# Designing a minibinder for HmrR

The site on HmrR, a protein from Fibrisoma, poses a mixed chemical problem: aromatic and aliphatic side chains lie among charged and polar ones. A binder has to cover an oily surface while compensating the polar groups that it shields from water.

Target sequence: MHIGELAERTGFTHDTIRFYGKLGLLPVKRTGSGFKQYTDWHVIRLLQIKYAKAMGFSLQQIRETIDSWETGDLSVADKLRVLHDQLSHLDQAIAEIEQVKAYVRHKITVVEAGADDISRFLTDGQPALVPAGGLPEKA

Starting binder, 64 residues: SIVASLIQLLRSQGNSPREIIKVLKKFMKENGDEDYDILKEMVDMADDDDEDDLDSILRAFEEL

Predicted starting complex, target first:
């Protein structure tokens, strides 16, 4: 099949297919007429890349491991190690996101309490927050 | 992705593909992006005088 059909069947753009080709992820043979001939193997390869990206693997990780994974050169133990390492990376990313959420929750609490909180009275000299009519100024 | 969003932002500011690649390289290197070497390799293979070749690299990264 030509690149247009490969793109249609896989949902990848022509640019991405060519990009993966330049990276060595899509080895392809040319026909006697000279244009690239893609096969069902390339459909499967692109779907494998798509699923690996969905699991959070970088393209560099995919390029280093996808052939060994496909040909069976990786043992079951090596495959499990790769997947467990990826789970650990994802758990760390979740933990970082949870820390950001905790910070946002803390800021919400401070803002809610800050409408009644001592922090607006910690400014030496003048009240920072006053309704219309104001509080007396401090010297 | 963060990289895709950065590319889109820089395009909206009227930056050329070459200018965007310079910023993207710095951003990915400073943030330890695991695909920094991929970007560098693709740019090294590109014709520096061909903005369309550079833009094709950016379009591929926008889809990641």
């Amino acid at each position: 099949m030509h690149i247009g059909e490969l793109a249609e069947r896989t949902g990848f753009t022509h640019d991405t297919i060519r990009f993966y080709g330049k990276l060595g992820l899509l080895p392809v043979k040319r026909t006697g007429s000279g244009f690239k001939q893609y096969t069902d193997w390339h459909v499967i390869r692109l779907l494998q890349i798509k699923y690996a990206k969905a699991m959070g693997f970088s393209l560099q990780q995919i390029r280093e491991t996808i052939d060994s994974w496909e040909t069976g050169d990786l043992s079951v133990a090596d495959k499990l190690r790769v997947l467990h390492d990826q789970l650990s990376h994802l758990d760390q990313a979740i933990a970082e996101i949870e820390q950001v959420k905790a910070y946002v929750r803390h800021k919400i609490t401070v803002v809610e309490a800050g409408a009644d909180d001592i922090s607006r009275f910690l400014t030496d000299g003048q009240p920072a927050l006053v309704p219309a009519g104001g509080l007396p100024e401090k010297a | 992705s963060i990289v895709a969003s950065l590319i889109q932002l820089l395009r909206s500011q009227g930056n050329s593909p070459r200018e965007i690649i310079k910023v993207l390289k710095k951003f990915m290197k400073e943030n330890g992006d695991e695909d920094y070497d991929i970007l560098k390799e693709m740019v090294d293979m590109a014709d520096d005088d061909d903005e369309d070749d550079l833009d094709s690299i950016l379009r591929a990264f926008e889809e990641l």

The structures and binding effects described here may be plausible, but all are computed, not measured. Each trial mutates the reference, meaning the best design so far, and is compared with it.

## The faces of binder helices 3 and 4

Trial 1. What happens when binder Met42 goes to Ile, Asp53 to Glu and Ala60 to Gly?

Prediction: The combination is expected to hurt. In the reference, Met42 rests against target Phe19, Lys22 and Leu23, Asp53 forms a salt bridge with Lys22, and Ala60 touches Phe19. The variant cannot be placed reliably. Glycine may loosen helix 4, but no mutation is tested alone.

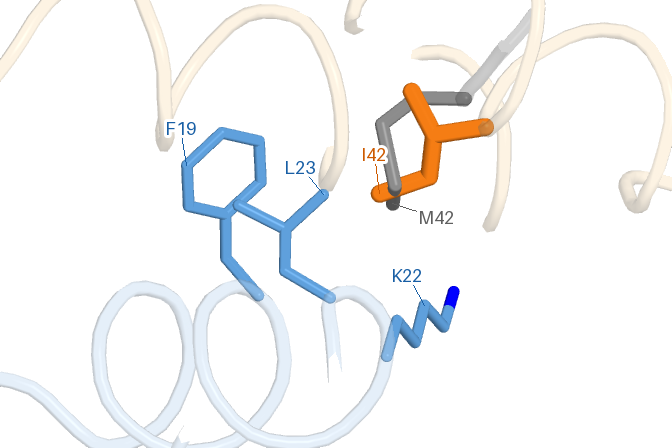
Binder Met42 (gray) to Ile (orange), with target Phe19, Lys22 and Leu23 in blue. Only one of the repeated predictions is pictured each time, with dashes for its possible hydrogen bonds; a bond that most other predictions lack is treated as absent in the text.

Trial 2. How does the binder fare with Asp35 to Tyr and Glu63 to His?

Prediction: Predicted affinity decreases. Asp35 hydrogen bonds to the backbone of target Leu59 and Gln60, and Glu63 to target Thr13 and Thr16. The new binding geometry is uncertain, but losing both carboxylates plausibly disrupts these bonds.

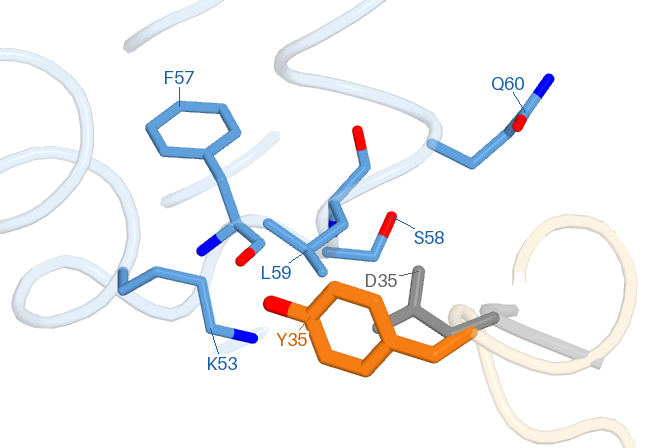
Asp35 to Tyr, overlaid on the reference pose, near target Ser58, Leu59 and Gln60.

Trial 3. What about Glu34 to Asp with Asp35 to Val?

Prediction: This is a poorer predicted binder, with no dependable pose. Glu34 hydrogen bonds to target Ser58, which a shorter acid might not reach. Valine's side chain cannot accept the hydrogen bonds that Asp35 receives from the target backbone.

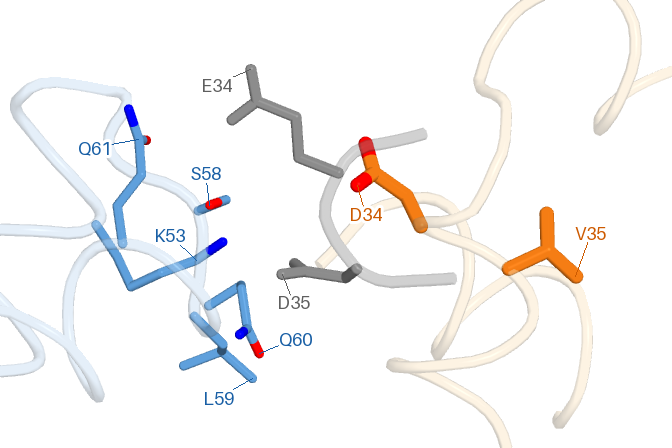
Glu34 to Asp and Asp35 to Val, overlaid on the reference pose, near target Ser58, Leu59 and Gln60.

## Around target Phe19 and its polar rim

Trial 4. What follows from Ile38 to Ala with Met42 to Phe?

Prediction: The variant is expected to be a weaker binder. Ile38 contacts target Leu23 and Gln60, next to the patch that Met42 covers. Alanine may leave a gap and phenylalanine may crowd its neighbours, though no trustworthy model shows this.

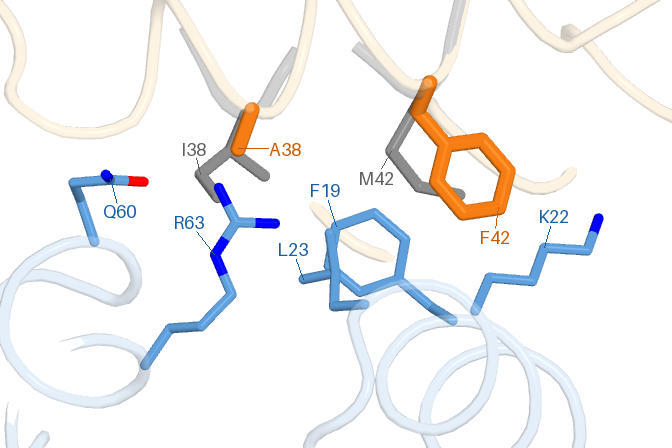
Ile38 to Ala and Met42 to Phe, overlaid on the reference pose, near target Phe19, Leu23 and Gln60.

Trial 5. What do Leu6 to Val and Leu64 to Ile do?

Prediction: They are expected to help, and both enter the reference. Leu64 touches only target Leu59, whereas Ile64 also reaches Phe19 and Tyr20. Binder Glu63 gains a hydrogen bond to the backbone of target Thr13 and packing against Thr16. Position 6 makes no lasting target contact in either form, so wider hydrophobic coverage at 64 is the likelier, though unproven, cause.

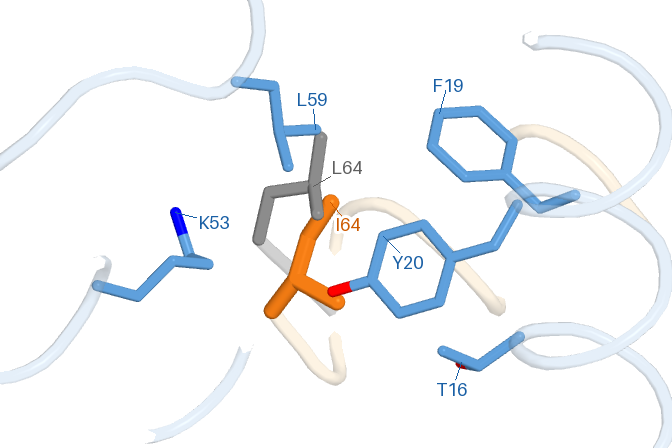
Leu64 to Ile, with target Phe19, Tyr20 and Leu59.

Trial 6. How do Phe27 to Leu and Glu41 to Lys affect binding?

Prediction: Predicted affinity decreases sharply, and the binder's placement becomes uncertain. Glu41 pairs with target Arg63, so lysine probably replaces attraction with repulsion. Phe27 has no steady target contact, but changing it could disturb the fold.

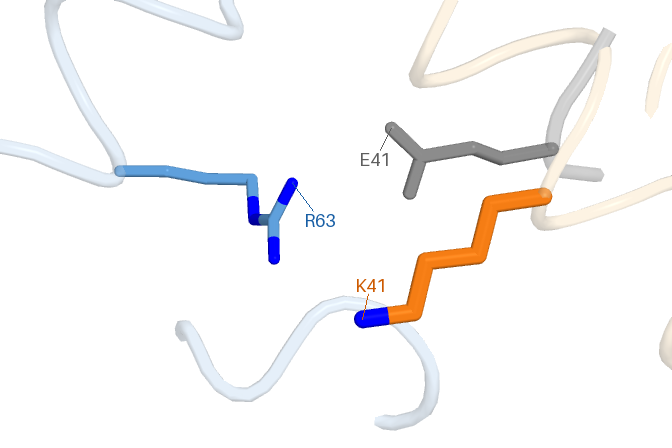
Glu41 to Lys, with target Arg63.

Trial 7. What if Ile64 goes to Ala?

Prediction: The mutation is expected to hurt. No reliable pose emerges, but a methyl group presumably cannot span target Phe19, Tyr20 and Leu59 as isoleucine does.

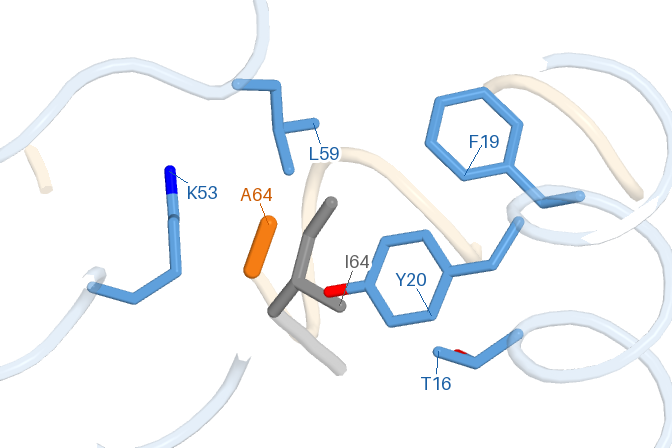
Ile64 to Ala, with target Phe19, Tyr20 and Leu59.

Trial 8. What comes of Asp35 to Ser with Ile38 to Ser?

Prediction: The result is a far poorer predicted binder, without a well-defined complex. Asp35 engages the target backbone, while Ile38 lies against target Leu23, Leu59 and Gln60. Two small polar side chains likely weaken hydrogen bonding and packing together.

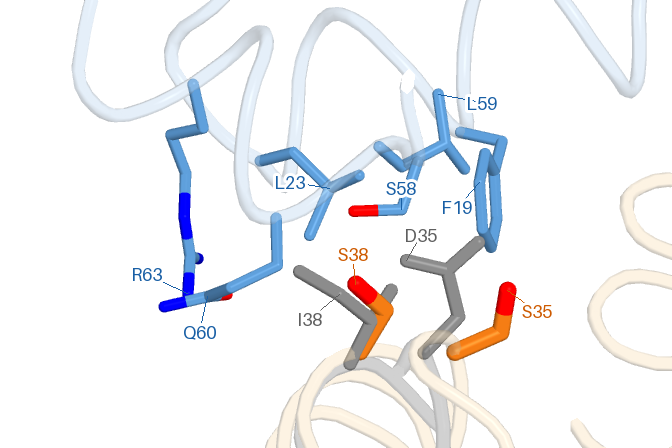
Asp35 to Ser and Ile38 to Ser, overlaid on the reference pose, near target Leu23, Leu59 and Gln60.

Trial 9. What about Met45 to Leu, Asp53 to Ile and Arg59 to Lys?

Prediction: These are expected to hurt badly. Met45 only grazes target Lys22, but Asp53 forms a salt bridge with it, as Arg59 does with target Asp15. Isoleucine cannot make an ion pair, and lysine has less reach than arginine. Either could matter, and the variant's pose is too uncertain to say.

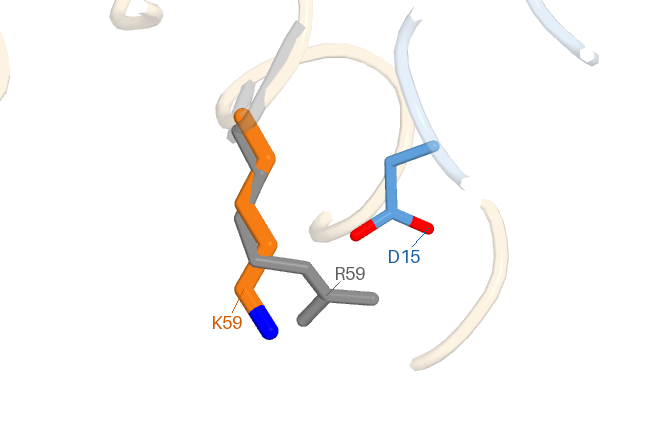
Arg59 to Lys, overlaid on the reference pose, near target Asp15.

Trial 10. What does Met42 to Val do on its own?

Prediction: Predicted affinity increases, and Val42 is carried forward. It keeps methionine's contacts with target Phe19 and Leu23 but drops Lys22. Binder Glu63 loses its gains from trial 5 and approaches the like-charged target Asp15. These contacts do not explain the improvement.

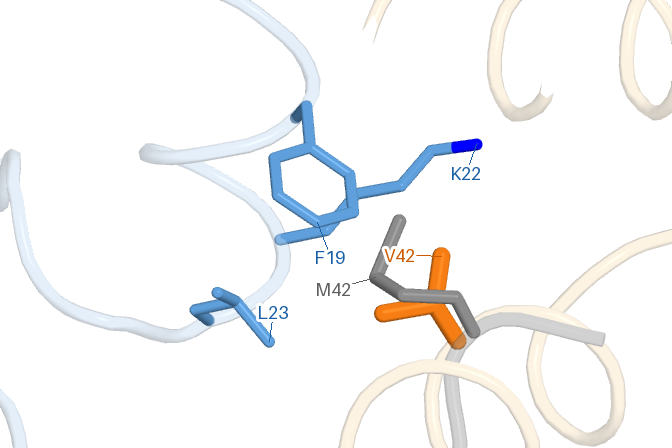
Met42 to Val, with target Phe19, Lys22 and Leu23.

## Binder helix 4 and its neighbours

Trial 11. How does Phe61 to Tyr compare?

Prediction: Predicted affinity is about the same, so the reference stands. Either ring lies against target Phe19, and the hydroxyl appears to add nothing.

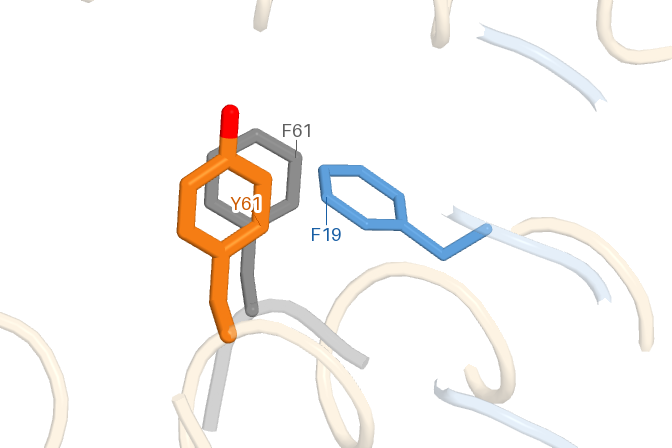
Phe61 to Tyr, with target Phe19.

Trial 12. What happens with Asp53 to Ala, Ser56 to Tyr and Glu63 to Thr?

Prediction: This is expected to be a much weaker binder. Asp53 pairs with target Lys22, Ser56 hydrogen bonds to target Asp15, and Glu63 to target Thr13 and Thr16. The variant finds no convincing placement, perhaps because several polar links are disturbed at once.

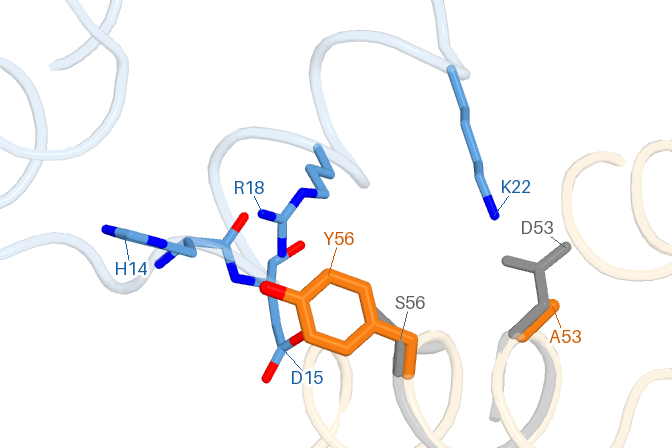
Asp53 to Ala and Ser56 to Tyr, overlaid on the reference pose, near target Asp15, Arg18 and Lys22.

Trial 13. What is the effect of Ile38 to Val with Phe61 to Met?

Prediction: The pair gives a better predicted binder, which becomes the reference. Val38 retains target Leu23, Leu59 and Gln60 and adds Phe19. Met61 stays against Phe19, and binder Ile57 now joins it. Slimmer side chains may let the helices settle around that ring, though neither mutation can be credited alone.

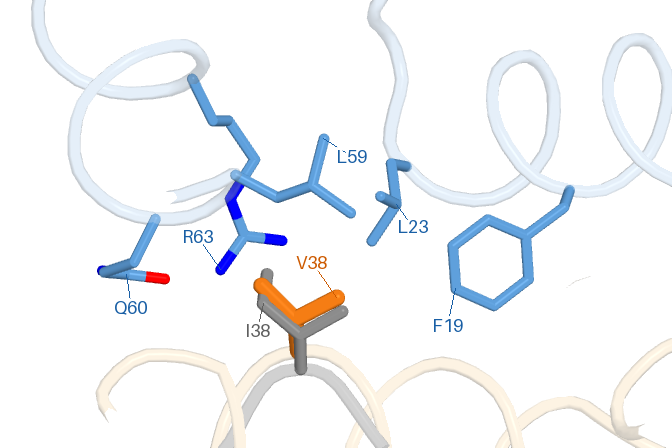
Ile38 to Val, with target Phe19, Leu23, Leu59 and Gln60.

Trial 14. What if Glu51 goes to Asp?

Prediction: Expected binding is essentially unchanged, and Glu51 stays. Neither acid makes a persistent contact with the target.

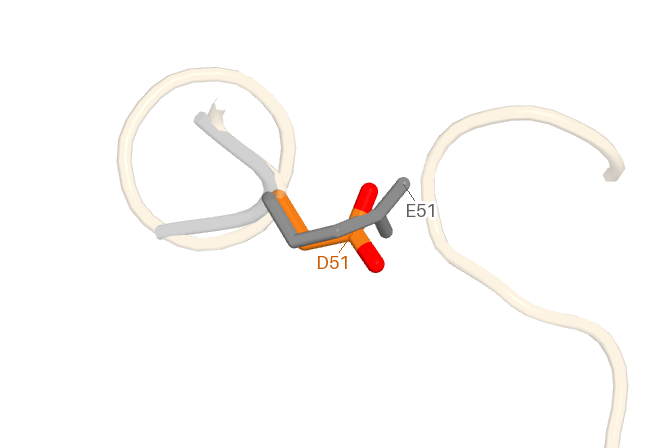
Glu51 to Asp, with no target residue near enough to draw.

Trial 15. How do Ile21 to Met, Lys25 to Leu and Asp53 to Glu fare?

Prediction: The variant is expected to be a stronger binder, and all three mutations are kept. Glu53 preserves the salt bridge to target Lys22, and positions 21 and 25 have no steady target contact before or after. Binder Val38 and Met45 lose touch with target Phe19 and Lys22, respectively, so the contacts leave the gain unexplained. Glu53 also appears in trial 1, a reminder that a group's outcome does not judge each member.

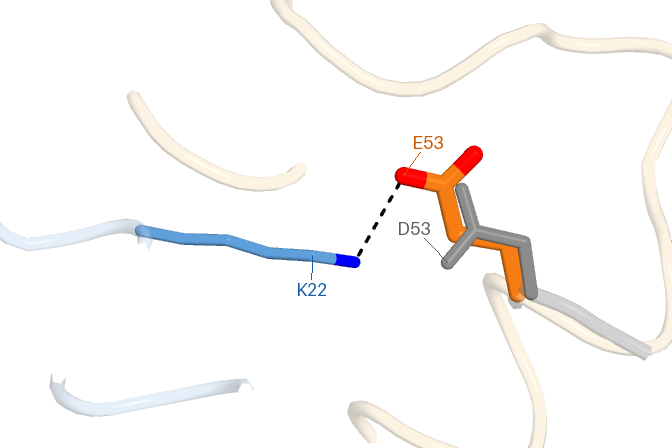
Asp53 to Glu, with target Lys22.

## Beside target Leu59 and Gln60

Trial 16. What does Val38 to Leu do?

Prediction: Predicted affinity holds roughly level, and Val38 remains. Leucine keeps the contacts with target Leu23, Leu59 and Gln60 and adds Arg63, to no evident benefit.

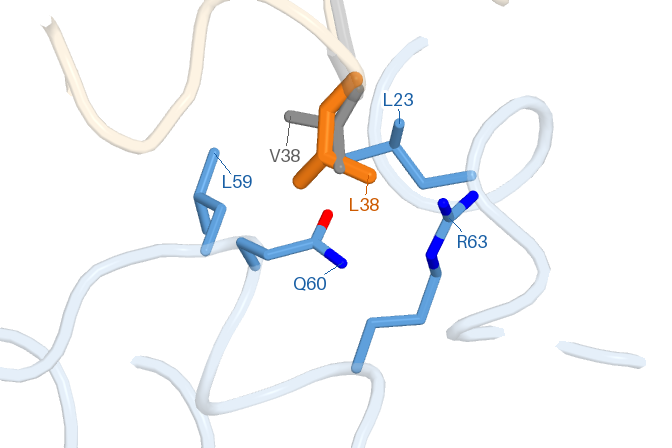
Val38 to Leu, with target Leu23, Leu59, Gln60 and Arg63.

Trial 17. What follows from Asp35 to Glu with Glu63 to Lys?

Prediction: Predicted affinity decreases greatly. Glu35 gains a salt bridge to target Lys53 and keeps the backbone bond to Leu59, but loses the one to Gln60. Lys63 still touches target Thr13 but no longer hydrogen bonds to it or to Thr16. Binder Glu34 loses its bond to target Ser58, while binder Met45 regains contact with Lys22. The new interactions apparently cannot repay the lost hydrogen bonds.

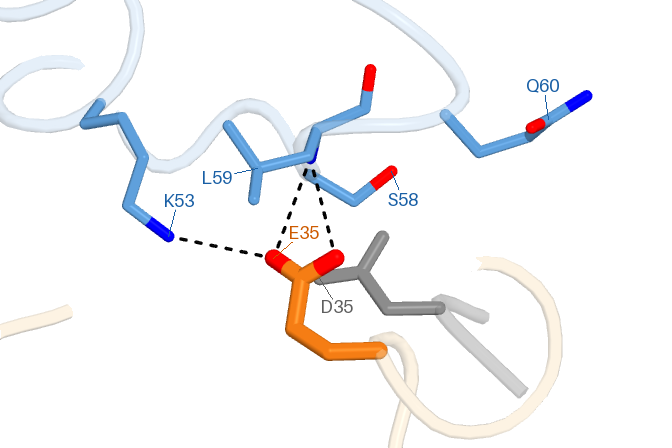
Asp35 to Glu, with target Lys53, Ser58, Leu59 and Gln60.

## The whole interface

The best design comes from trial 15 and is a far better predicted binder than the start. It carries Leu6 to Val, Ile21 to Met, Lys25 to Leu, Ile38 to Val, Met42 to Val, Asp53 to Glu, Phe61 to Met and Leu64 to Ile.

Final binder: SIVASVIQLLRSQGNSPREIMKVLLKFMKENGDEDYDVLKEVVDMADDDDEDELDSILRAMEEI

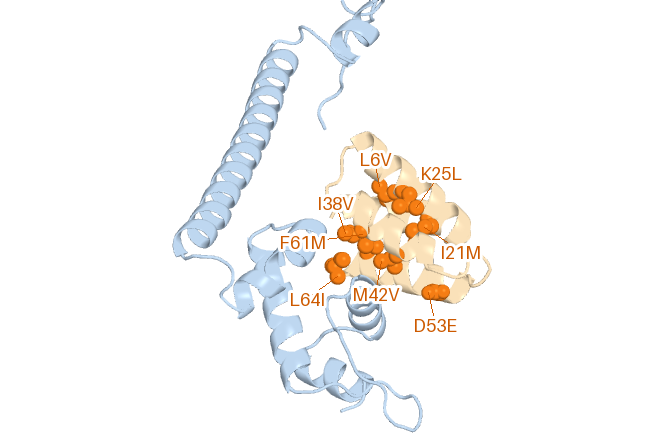
The final complex, with the target pale blue, the binder pale orange and side chains that differ from the start as orange spheres.

The predictions favor hydrophobic binder side chains over target Phe19, Tyr20, Leu23 and Leu59: valine or leucine at 38, valine at 42, isoleucine at 57 and 64, and methionine at 61, with Ala60 alongside.

Around that patch, they favor keeping the polar partners, although this evidence comes from grouped mutations. Binder Asp35 meets the backbone of target Leu59 and Gln60. Binder Glu34, Ser56 and Glu63 hydrogen bond to target Ser58, Asp15 and the Thr13 and Thr16 pair, respectively. Acids at binder positions 41 and 53 face target Arg63 and Lys22, and binder Arg59 faces target Asp15.

The changes to avoid, by these predictions, are shrinking binder position 38 or 64 to a very small side chain, replacing Asp35 or Glu63, and removing or reversing the charge of a salt bridge partner.